# Designing a minibinder against a Chitinophaga DinB-like protein

The starting design was a 70-residue, three-helix minibinder that laid its first and third helices against a DinB-like domain-containing protein from Chitinophaga. All structures and binding outcomes here were computed, not measured.

Target sequence: MKKAIIHEQLILQFDAFADYIQNLSVHRFTVSPEGKWSAGQQLDHLIKSTKPVNSALALPRMLLRFWGAPKRPTMTYDEIVTEYQQVLSAGGHATKMYMPAIVEGYQREALLKQFIQQKDRLLQLLRQWHEDDLDKYLLPHPLMGKITIREVMYFTIYHTQHHLQSLKQRDQLNQSWSDQLERIFQ

Starting design: MKMTKKEIVDALKEIIKYNAPFFIKNGFSEDDLEKLLKALEEHFSKKDGNYEDAFEDFLKDLKKIHSKFK

Co-folded model of the target and the binder:
């Protein structure tokens, strides 16, 4: 996937997530069903996951040599998605370092602003990177190990999409159960 | 992409903290990580404004803290 497409996909996924959050009721934004993360906590998680990526992209590239040089070809987007799904199936998860704080309803506007600021910063930094350099430098990833800058971009796109799909699936399931119960026990 | 030494230190600390699971998986203790972060701060807070020299000095200490890192 070339830089121009990565740029378009980042906009698509970040804006889709922000739009979904913005249109939730306060209750659906704050509720943590069955001890799972609320929509607000997932928003906070995505901000905290994107911020280190932006910090790394802003560093002088000399300092990225610290992580070594790539020893394999850059994975495709679909390969990154497959690797992440396998990590999740094997019990991959955020450590206590990355667990989001409780998020209150009044925080939504400020957090959405921060999320869009992280998106805008990411796009600005990515524009400054040469296409070929995306495959020449490694960053550590807490779940994926050492991956190239291009692979980090693929992960960022899918990670945002994955959290949105998880939220939509929960909301659709809750609605489906309510509809079924209403019809059966009327 | 002109960062101050403080901005570089803050960025590197953020990246290391976010990637703590990677370091632990590669044999760092939590105490080793704390020493790493402290060494990073100390070298970049020293005298001259040359971050390249501060980074090279940090790498020497890192090898002393954990020989497997690289």
């Amino acid at each position: 996937m070339k830089k121009a497409i990565i740029h378009e996909q980042l906009i698509l996924q970040f804006d889709a997530f922000a739009d979904y959050i913005q249109n939730l009721s306060v209750h659906r934004f704050t509720v943590s069903p069955e001890g799972k993360w609320s929509a607000g906590q997932q928003l906070d998680h995505l901000i905290k996951s994107t911020k280190p990526v932006n910090s790394a992209l802003a560093l002088p590239r000399m300092l990225l040599r610290f992580w070594g040089a790539p020893k394999r070809p850059t994975m495709t987007y679909d390969e990154i998605v497959t690797e992440y799904q396998q990590v999740l199936s094997a019990g991959g998860h955020a450590t206590k370092m990355y667990m989001p704080a409780i998020v209150e309803g009044y925080q939504r506007e400020a957090l959405l602003k921060q999320f869009i600021q992280q998106k805008d910063r990411l796009l600005q930094l990515l524009r400054q990177w040469h296409e070929d350099d995306l495959d020449k430098y490694l960053l550590p990833h807490p779940l994926m190990g050492k991956i190239t800058i291009r692979e980090v971009m693929y992960f960022t796109i899918y990670h945002t999409q994955h959290h949105l799909q998880s939220l939509k699936q929960r909301d659709q399931l809750n609605q489906s159960w309510s509809d079924q119960l209403e019809r059966i026990f009327q | 992409m002109k960062m101050t030494k403080k901005e570089i230190v803050d960025a590197l600390k953020e990246i290391i903290k976010y990637n703590a699971p990677f370091f632990i998986k590669n044999g760092f203790s939590e105490d080793d990580l704390e020493k790493l972060l402290k060494a990073l701060e100390e070298h970049f807070s020293k005298k001259d404004g040359n971050y390249e020299d501060a980074f090279e000095d940090f790498l020497k200490d890192l090898k002393k803290i954990h020989s497997k890192f690289k």

On binder helix 1, Ile8, Ala11 and Leu12 gathered around target Leu59, while Tyr18, Asn19, Pro21 and Phe22 met the target loop containing Pro140 to Pro142. On binder helix 3, Phe55, Phe58, Leu59 and Leu62 surrounded target Phe66. Residues below belong to the binder unless marked as the target's.

## 1. Lys25Arg and Leu62Thr

Lys25 had no stable partner on the target, and Leu62 rested on target Phe66. Together, the replacements were predicted to strengthen binding, and the variant became the current lead.

Arg25 hydrogen-bonded to the backbone of target Pro142. Thr62 lost touch with target Phe66, which His66 now reached. Arginine's long reach and spread of hydrogen-bond donors may explain the gain, though neither replacement was tested alone.

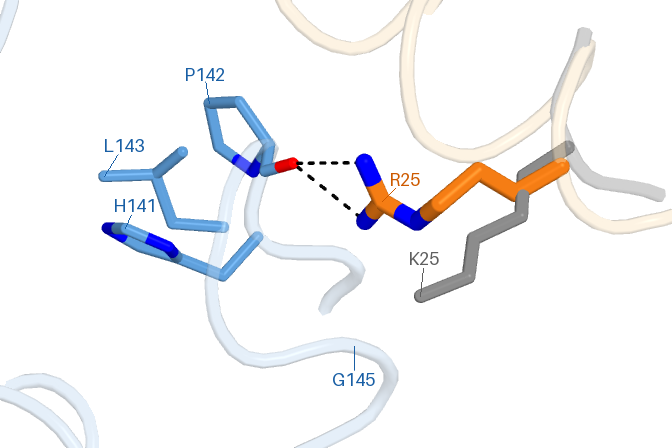
Lys25Arg, with the old side chain in gray, the new one in orange, and target His141, Pro142, Leu143 and Gly145 in blue. These views use one predicted model apiece and draw its polar contacts as dashes; the description keeps to bonds found in a majority of the models.

## 2. Ala11Val and Phe55Leu

Ala11 sat against target Leu59, and Phe55 spanned target Met62, Leu63 and Phe66. The model suggested that the pair left affinity far lower than before, so the current lead stayed.

The binder could not be placed reliably, leaving no contacts to interpret. Branched valine may have crowded a tight spot, or leucine may have covered too little of the hydrophobic patch.

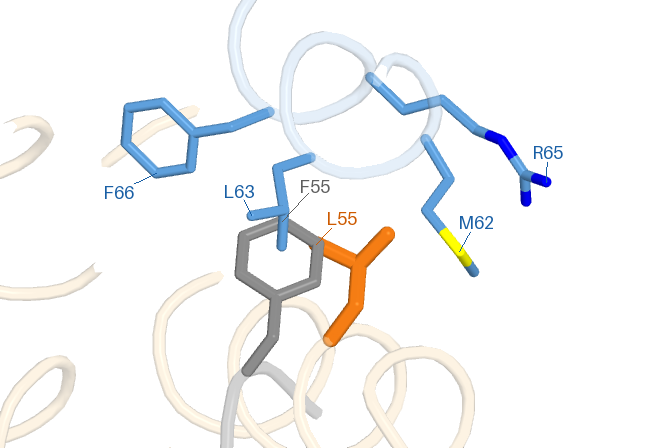
Phe55Leu beside target Met62, Leu63, Arg65 and Phe66.

## 3. Glu14His, Glu56Met and Phe58Gln

Glu14 lay against target Lys51 and Pro52 and hydrogen-bonded to target Ser55. Glu56 formed a salt bridge with target Arg65, and Phe58 touched target Phe66. The model's output was severely impaired binding, and the variant was dropped.

The binder adopted a different pose, with His14 on target Pro33, Gln58 against target Trp177 and Gln180, and Met56 unpartnered. Removing acids near basic target residues, along with an aromatic ring, probably undermined the original arrangement.

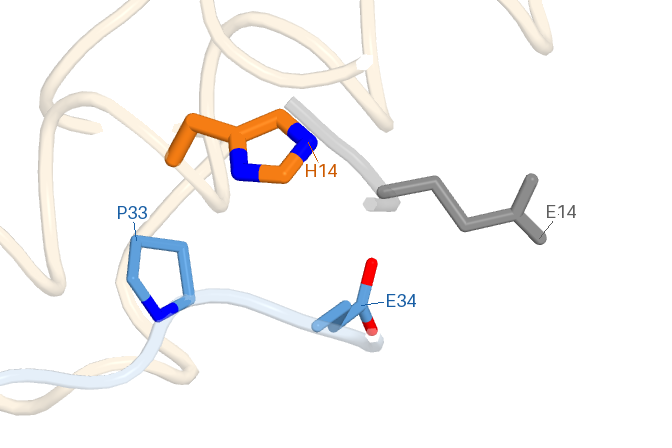
Glu14His near target Pro33 and Glu34, with the earlier binder superimposed on the variant's pose.

## 4. Glu14Gln and Arg25Ser

Glu14 contacted target Lys51, Pro52 and Ser55, while Arg25 held the backbone of target Pro142. This pair of replacements worsened predicted binding and was not kept.

Gln14 preserved the hydrogen bond to target Ser55 but not the neighbouring packing, and Ser25 made no lasting contact. The missing negative charge, serine's short reach, or both could have been responsible.

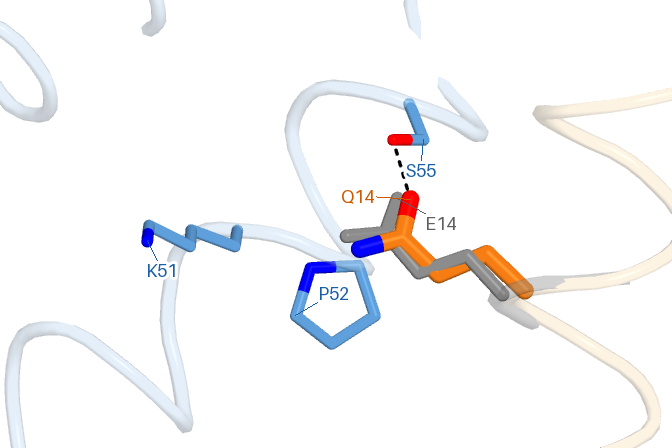
Glu14Gln beside target Lys51, Pro52 and Ser55.

## 5. Ala11Asn, Leu12Ile and Leu36Lys

Ala11 and Leu12 both leaned on target Leu59, and Leu36, on helix 2, grazed target Phe66. The replacements were predicted to weaken binding greatly, and the current lead stood.

No dependable pose emerged. Asparagine and lysine brought polar groups toward hydrophobic surfaces, where shedding water would probably be costly, and branched isoleucine may also have disturbed helix 1.

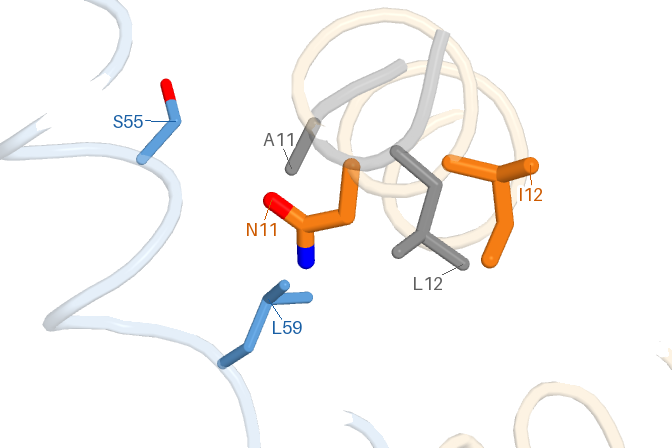
Ala11Asn and Leu12Ile near target Ser55 and Leu59, with the variant superimposed on the earlier design's pose.

## 6. Ile15Val, Lys17Glu and Lys70Asn

Ile15 nestled against target Ala56, Trp67 and Pro140. Lys17 had no regular partner, and the terminal Lys70 made a backbone hydrogen bond to target Lys146. The model put affinity far higher than before, making this the current lead.

Val15 kept target Ala56 and Pro140, and Glu17 remained free. Asn70 hydrogen-bonded to the backbone of target Phe66 and Gly68 and to target Lys71 and Lys146, while lying against target Trp67. Elsewhere, Glu14 gained a salt bridge with target Lys51, and Phe22 reached target Trp67. Asparagine's short amide suits exposed backbone and plausibly helped, but its share could not be separated from the others.

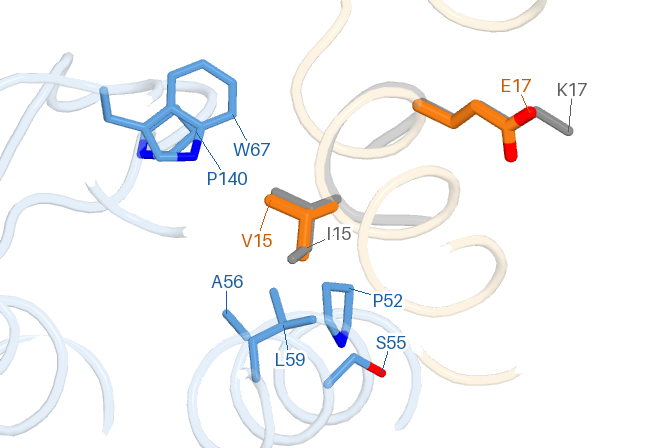
Ile15Val and Lys17Glu with target Pro52, Ser55, Ala56, Leu59, Trp67 and Pro140.

## 7. Arg25Lys and Asn70Gln

Arg25 bonded to the backbone of target Pro142, and Asn70 to the target backbone on either side of Trp67. The computed result was impaired binding, so both residues were retained.

Lys25 found no steady partner, and Gln70 kept only the backbone hydrogen bond to target Lys71. Phe22 also slipped off target Trp67 and Pro140. Since the charge and the amide were both conserved, side-chain length and geometry seemed to matter.

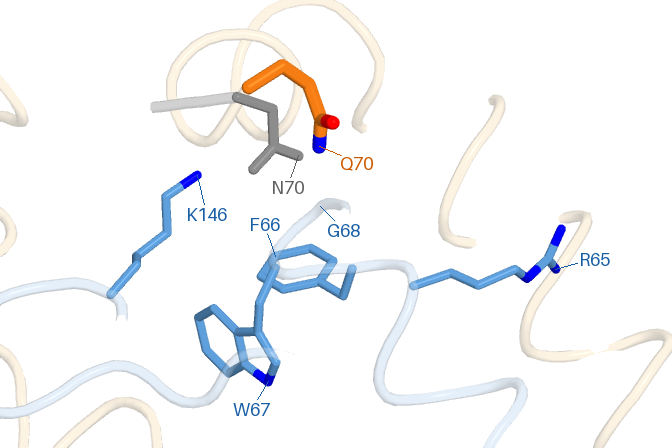
Asn70Gln with target Arg65, Phe66, Trp67, Gly68 and Lys146.

## 8. Tyr18Phe and Ala20Arg

Tyr18 lay among target Ser49, Pro52 and Pro142, hydrogen-bonding to the serine, while Ala20 was clear of the target. The replacements tended to leave modelled binding alone, and the current lead was unchanged.

Phe18 kept the same packing without the hydrogen bond, and Arg20 engaged nothing consistently. The ring at position 18 therefore appeared more important than its hydroxyl.

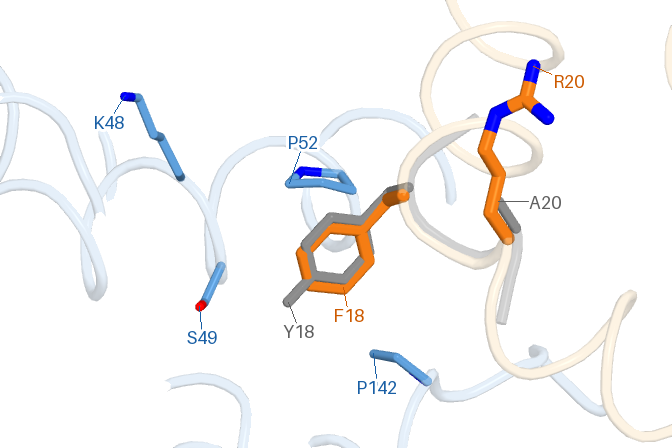
Tyr18Phe and Ala20Arg with target Lys48, Ser49, Pro52 and Pro142.

## 9. Ile8Leu, Phe22Tyr and Leu59Val

Ile8 covered target Leu59, Pro60 and Leu63. Phe22 fitted among target Trp67, Pro140, Gly145 and Lys146, and binder Leu59 met target Phe66. The combination sharply weakened predicted binding and was discarded.

Leu8 kept only target Pro60, Tyr22 kept only target Gly145, and Val59 scarcely reached target Phe66. Each replacement was chemically mild, yet packing thinned at every changed position, suggesting that exact shape mattered.

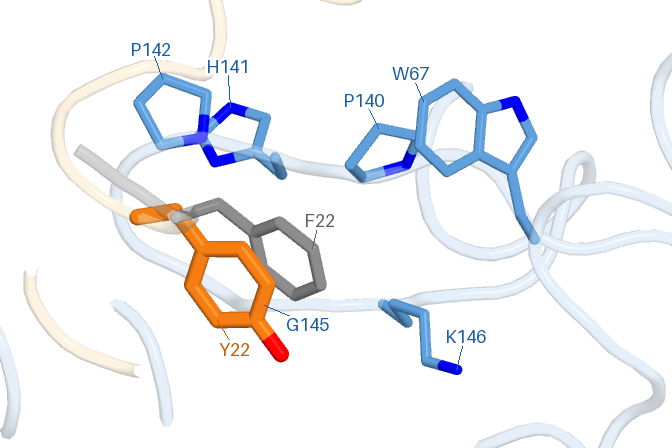
Phe22Tyr with target Trp67, Pro140, His141, Pro142, Gly145 and Lys146.

## 10. Tyr18Met and Leu59Met

Tyr18 bridged target Ser49, Pro52 and Pro142, and binder Leu59 adjoined target Phe66. The model suggested much lower affinity with the methionines, and neither was carried forward.

Met59 still touched target Phe66. Met18 kept target Pro52 but otherwise shifted to target Met97 and Tyr98. Glu14 lost its salt bridge, and Asn19 lost its hydrogen bond to the backbone of target His141. A flexible chain may have positioned helix 1 less well than a rigid ring, although Met59 could also have contributed.

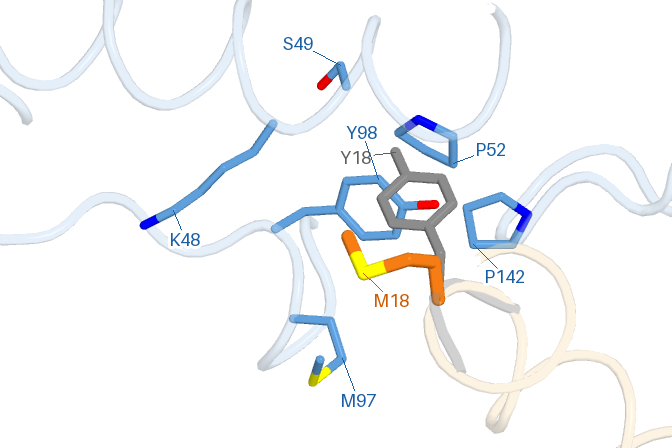
Tyr18Met with target Ser49, Pro52, Met97, Tyr98 and Pro142.

## 11. Leu12Tyr, Phe23His and Phe55His

Leu12 touched target Leu59, Phe23 touched target Trp67, and Phe55 lay across target Met62, Leu63, Arg65 and Phe66. The model returned poorer binding, and the current lead remained.

Tyr12 spread onto target Leu63, Phe66 and Trp67, and His23 hydrogen-bonded to that tryptophan. His55 retained only target Leu63, bonding to its backbone. The added hydrogen bonds apparently did not repay the loss of phenylalanine packing on this greasy surface.

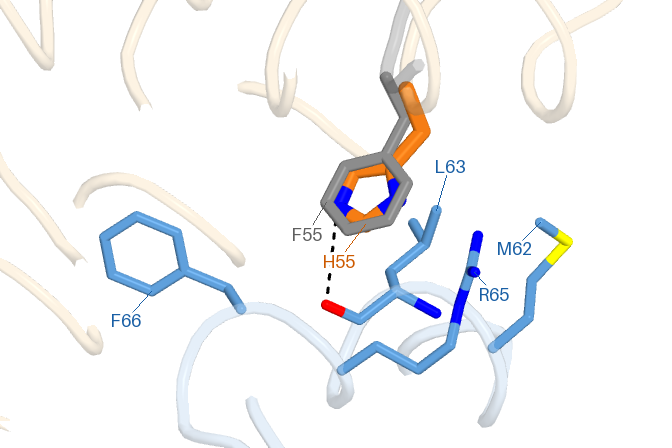
Phe55His beside target Met62, Leu63, Arg65 and Phe66.

## 12. Glu14Pro, Pro21Thr and Glu56Ile

Glu14 and Glu56 formed salt bridges with target Lys51 and Arg65, respectively, and Pro21 rested on target Pro142. This set made expected binding far worse and was set aside.

The model settled on no trustworthy placement. Proline within helix 1 would probably disrupt its backbone hydrogen bonding, and neither salt bridge could survive the replacements, but the cause remained uncertain.

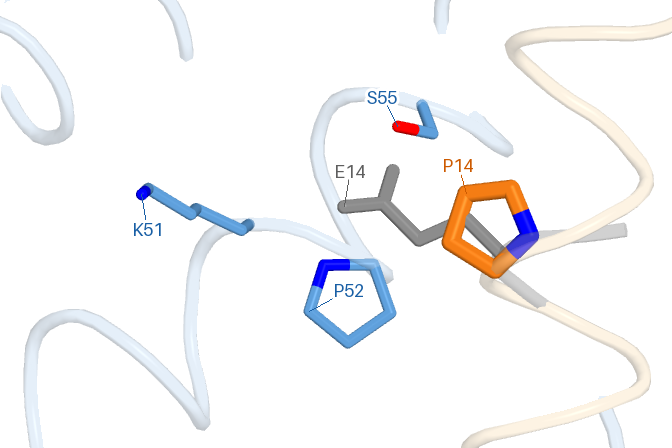
Glu14Pro beside target Lys51, Pro52 and Ser55.

## 13. Tyr18Phe, His43Asn and Phe69Trp

Tyr18 contacted target Ser49, Pro52 and Pro142, while His43, on helix 2, had no stable target contact. Phe69 lay on target Phe66 and Trp67, with a backbone hydrogen bond to target Lys146. The replacements strengthened predicted binding, and this variant became the current lead.

Trp69 kept the aromatic packing and hydrogen-bonded to the backbone of target Phe66. Phe18 packed as tyrosine had, and Asn43 stayed free. Since Tyr18Phe had looked neutral in variant 8, tryptophan's broad ring and hydrogen-bond donor offered the likeliest explanation, though an unproven one.

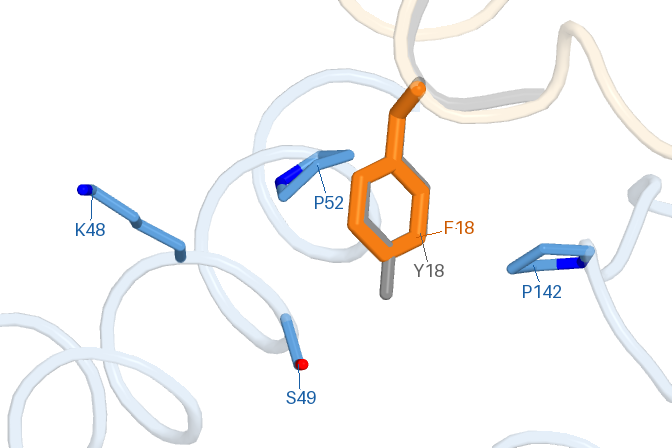
Tyr18Phe with target Lys48, Ser49, Pro52 and Pro142.

## 14. Ala20Arg, Glu30Asp and Asn50Thr

Ala20 on helix 1, Glu30 on helix 2 and Asn50 in a loop all lacked persistent target contacts. The model left affinity about where it was, and the variant was not adopted.

Arg20 reached target Met97, while Asp30 and Thr50 stayed off the interface. That peripheral contact seemed to add little.

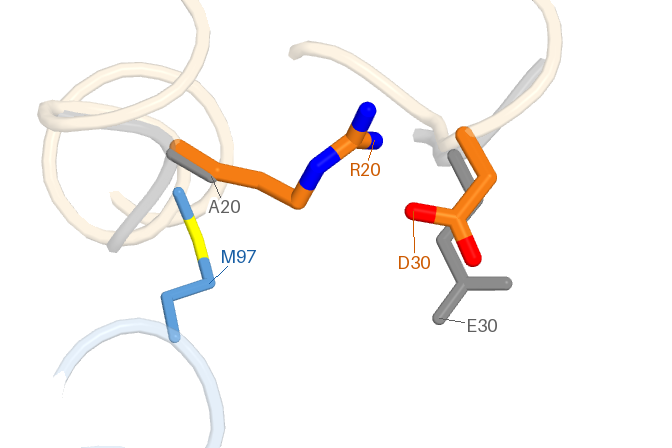
Ala20Arg and Glu30Asp with target Met97.

## 15. Phe22Asp, Phe23Tyr and Arg25Gly

Phe22 sat among target Trp67, Pro140, Gly145 and Lys146. Phe23 touched target Phe66 and Trp67, and Arg25 bonded to target Pro142. The prediction was impaired binding, so the current lead was kept.

Asp22 touched only target Pro142, Tyr23 moved to target Pro140, and Gly25 had no stable partner. Withdrawing from the target's aromatic residues and losing the arginine's hydrogen bond were both plausible causes.

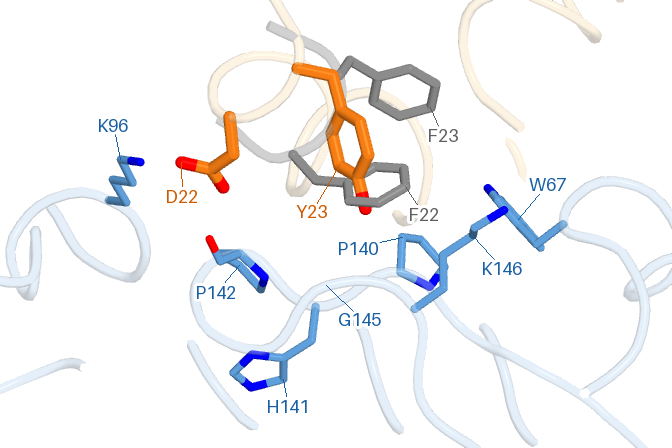
Phe22Asp and Phe23Tyr with target Trp67, Pro140, Pro142, Gly145 and Lys146.

## The final design and what the target wants

Variant 13 was the best overall, with far better predicted binding than the start. It carried Ile15Val, Lys17Glu, Tyr18Phe, Lys25Arg, His43Asn, Leu62Thr, Phe69Trp and Lys70Asn.

Final design: MKMTKKEIVDALKEVIEFNAPFFIRNGFSEDDLEKLLKALEENFSKKDGNYEDAFEDFLKDTKKIHSKWN

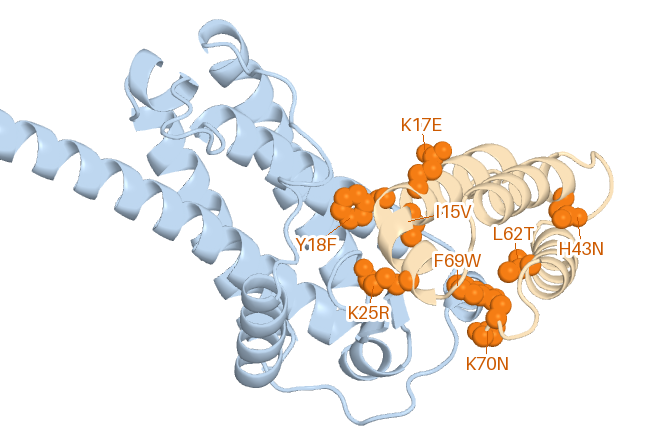
The final complex, with the target in pale blue, the binder in pale orange, and side chains that differ from the start as orange spheres.

The predictions favored a closely fitted hydrophobic centre. Ile8, a small Ala11 and Leu12 covered target Leu59, while Phe55, Phe58 and binder Leu59 enclosed target Phe66. Val15 and aromatic rings at positions 22, 23 and 69 met target Trp67. Position 18 accepted phenylalanine or tyrosine between target Pro52 and Pro142.

At the rim, the predictions favored polar groups of suitable reach: Glu14 beside target Lys51 and Ser55, and Asn19, Arg25 and Asn70 against exposed target backbone. Positions 17, 20, 30, 43 and 50 appeared tolerant of change.

Because replacements always came in groups, each positional preference remained an inference. The predictions disfavored variants that put polar side chains in place of the central phenylalanines, reshaped the residues around target Leu59, removed the ring at position 18, gave up Glu14, Arg25, Glu56 or Asn70, or introduced proline at position 14.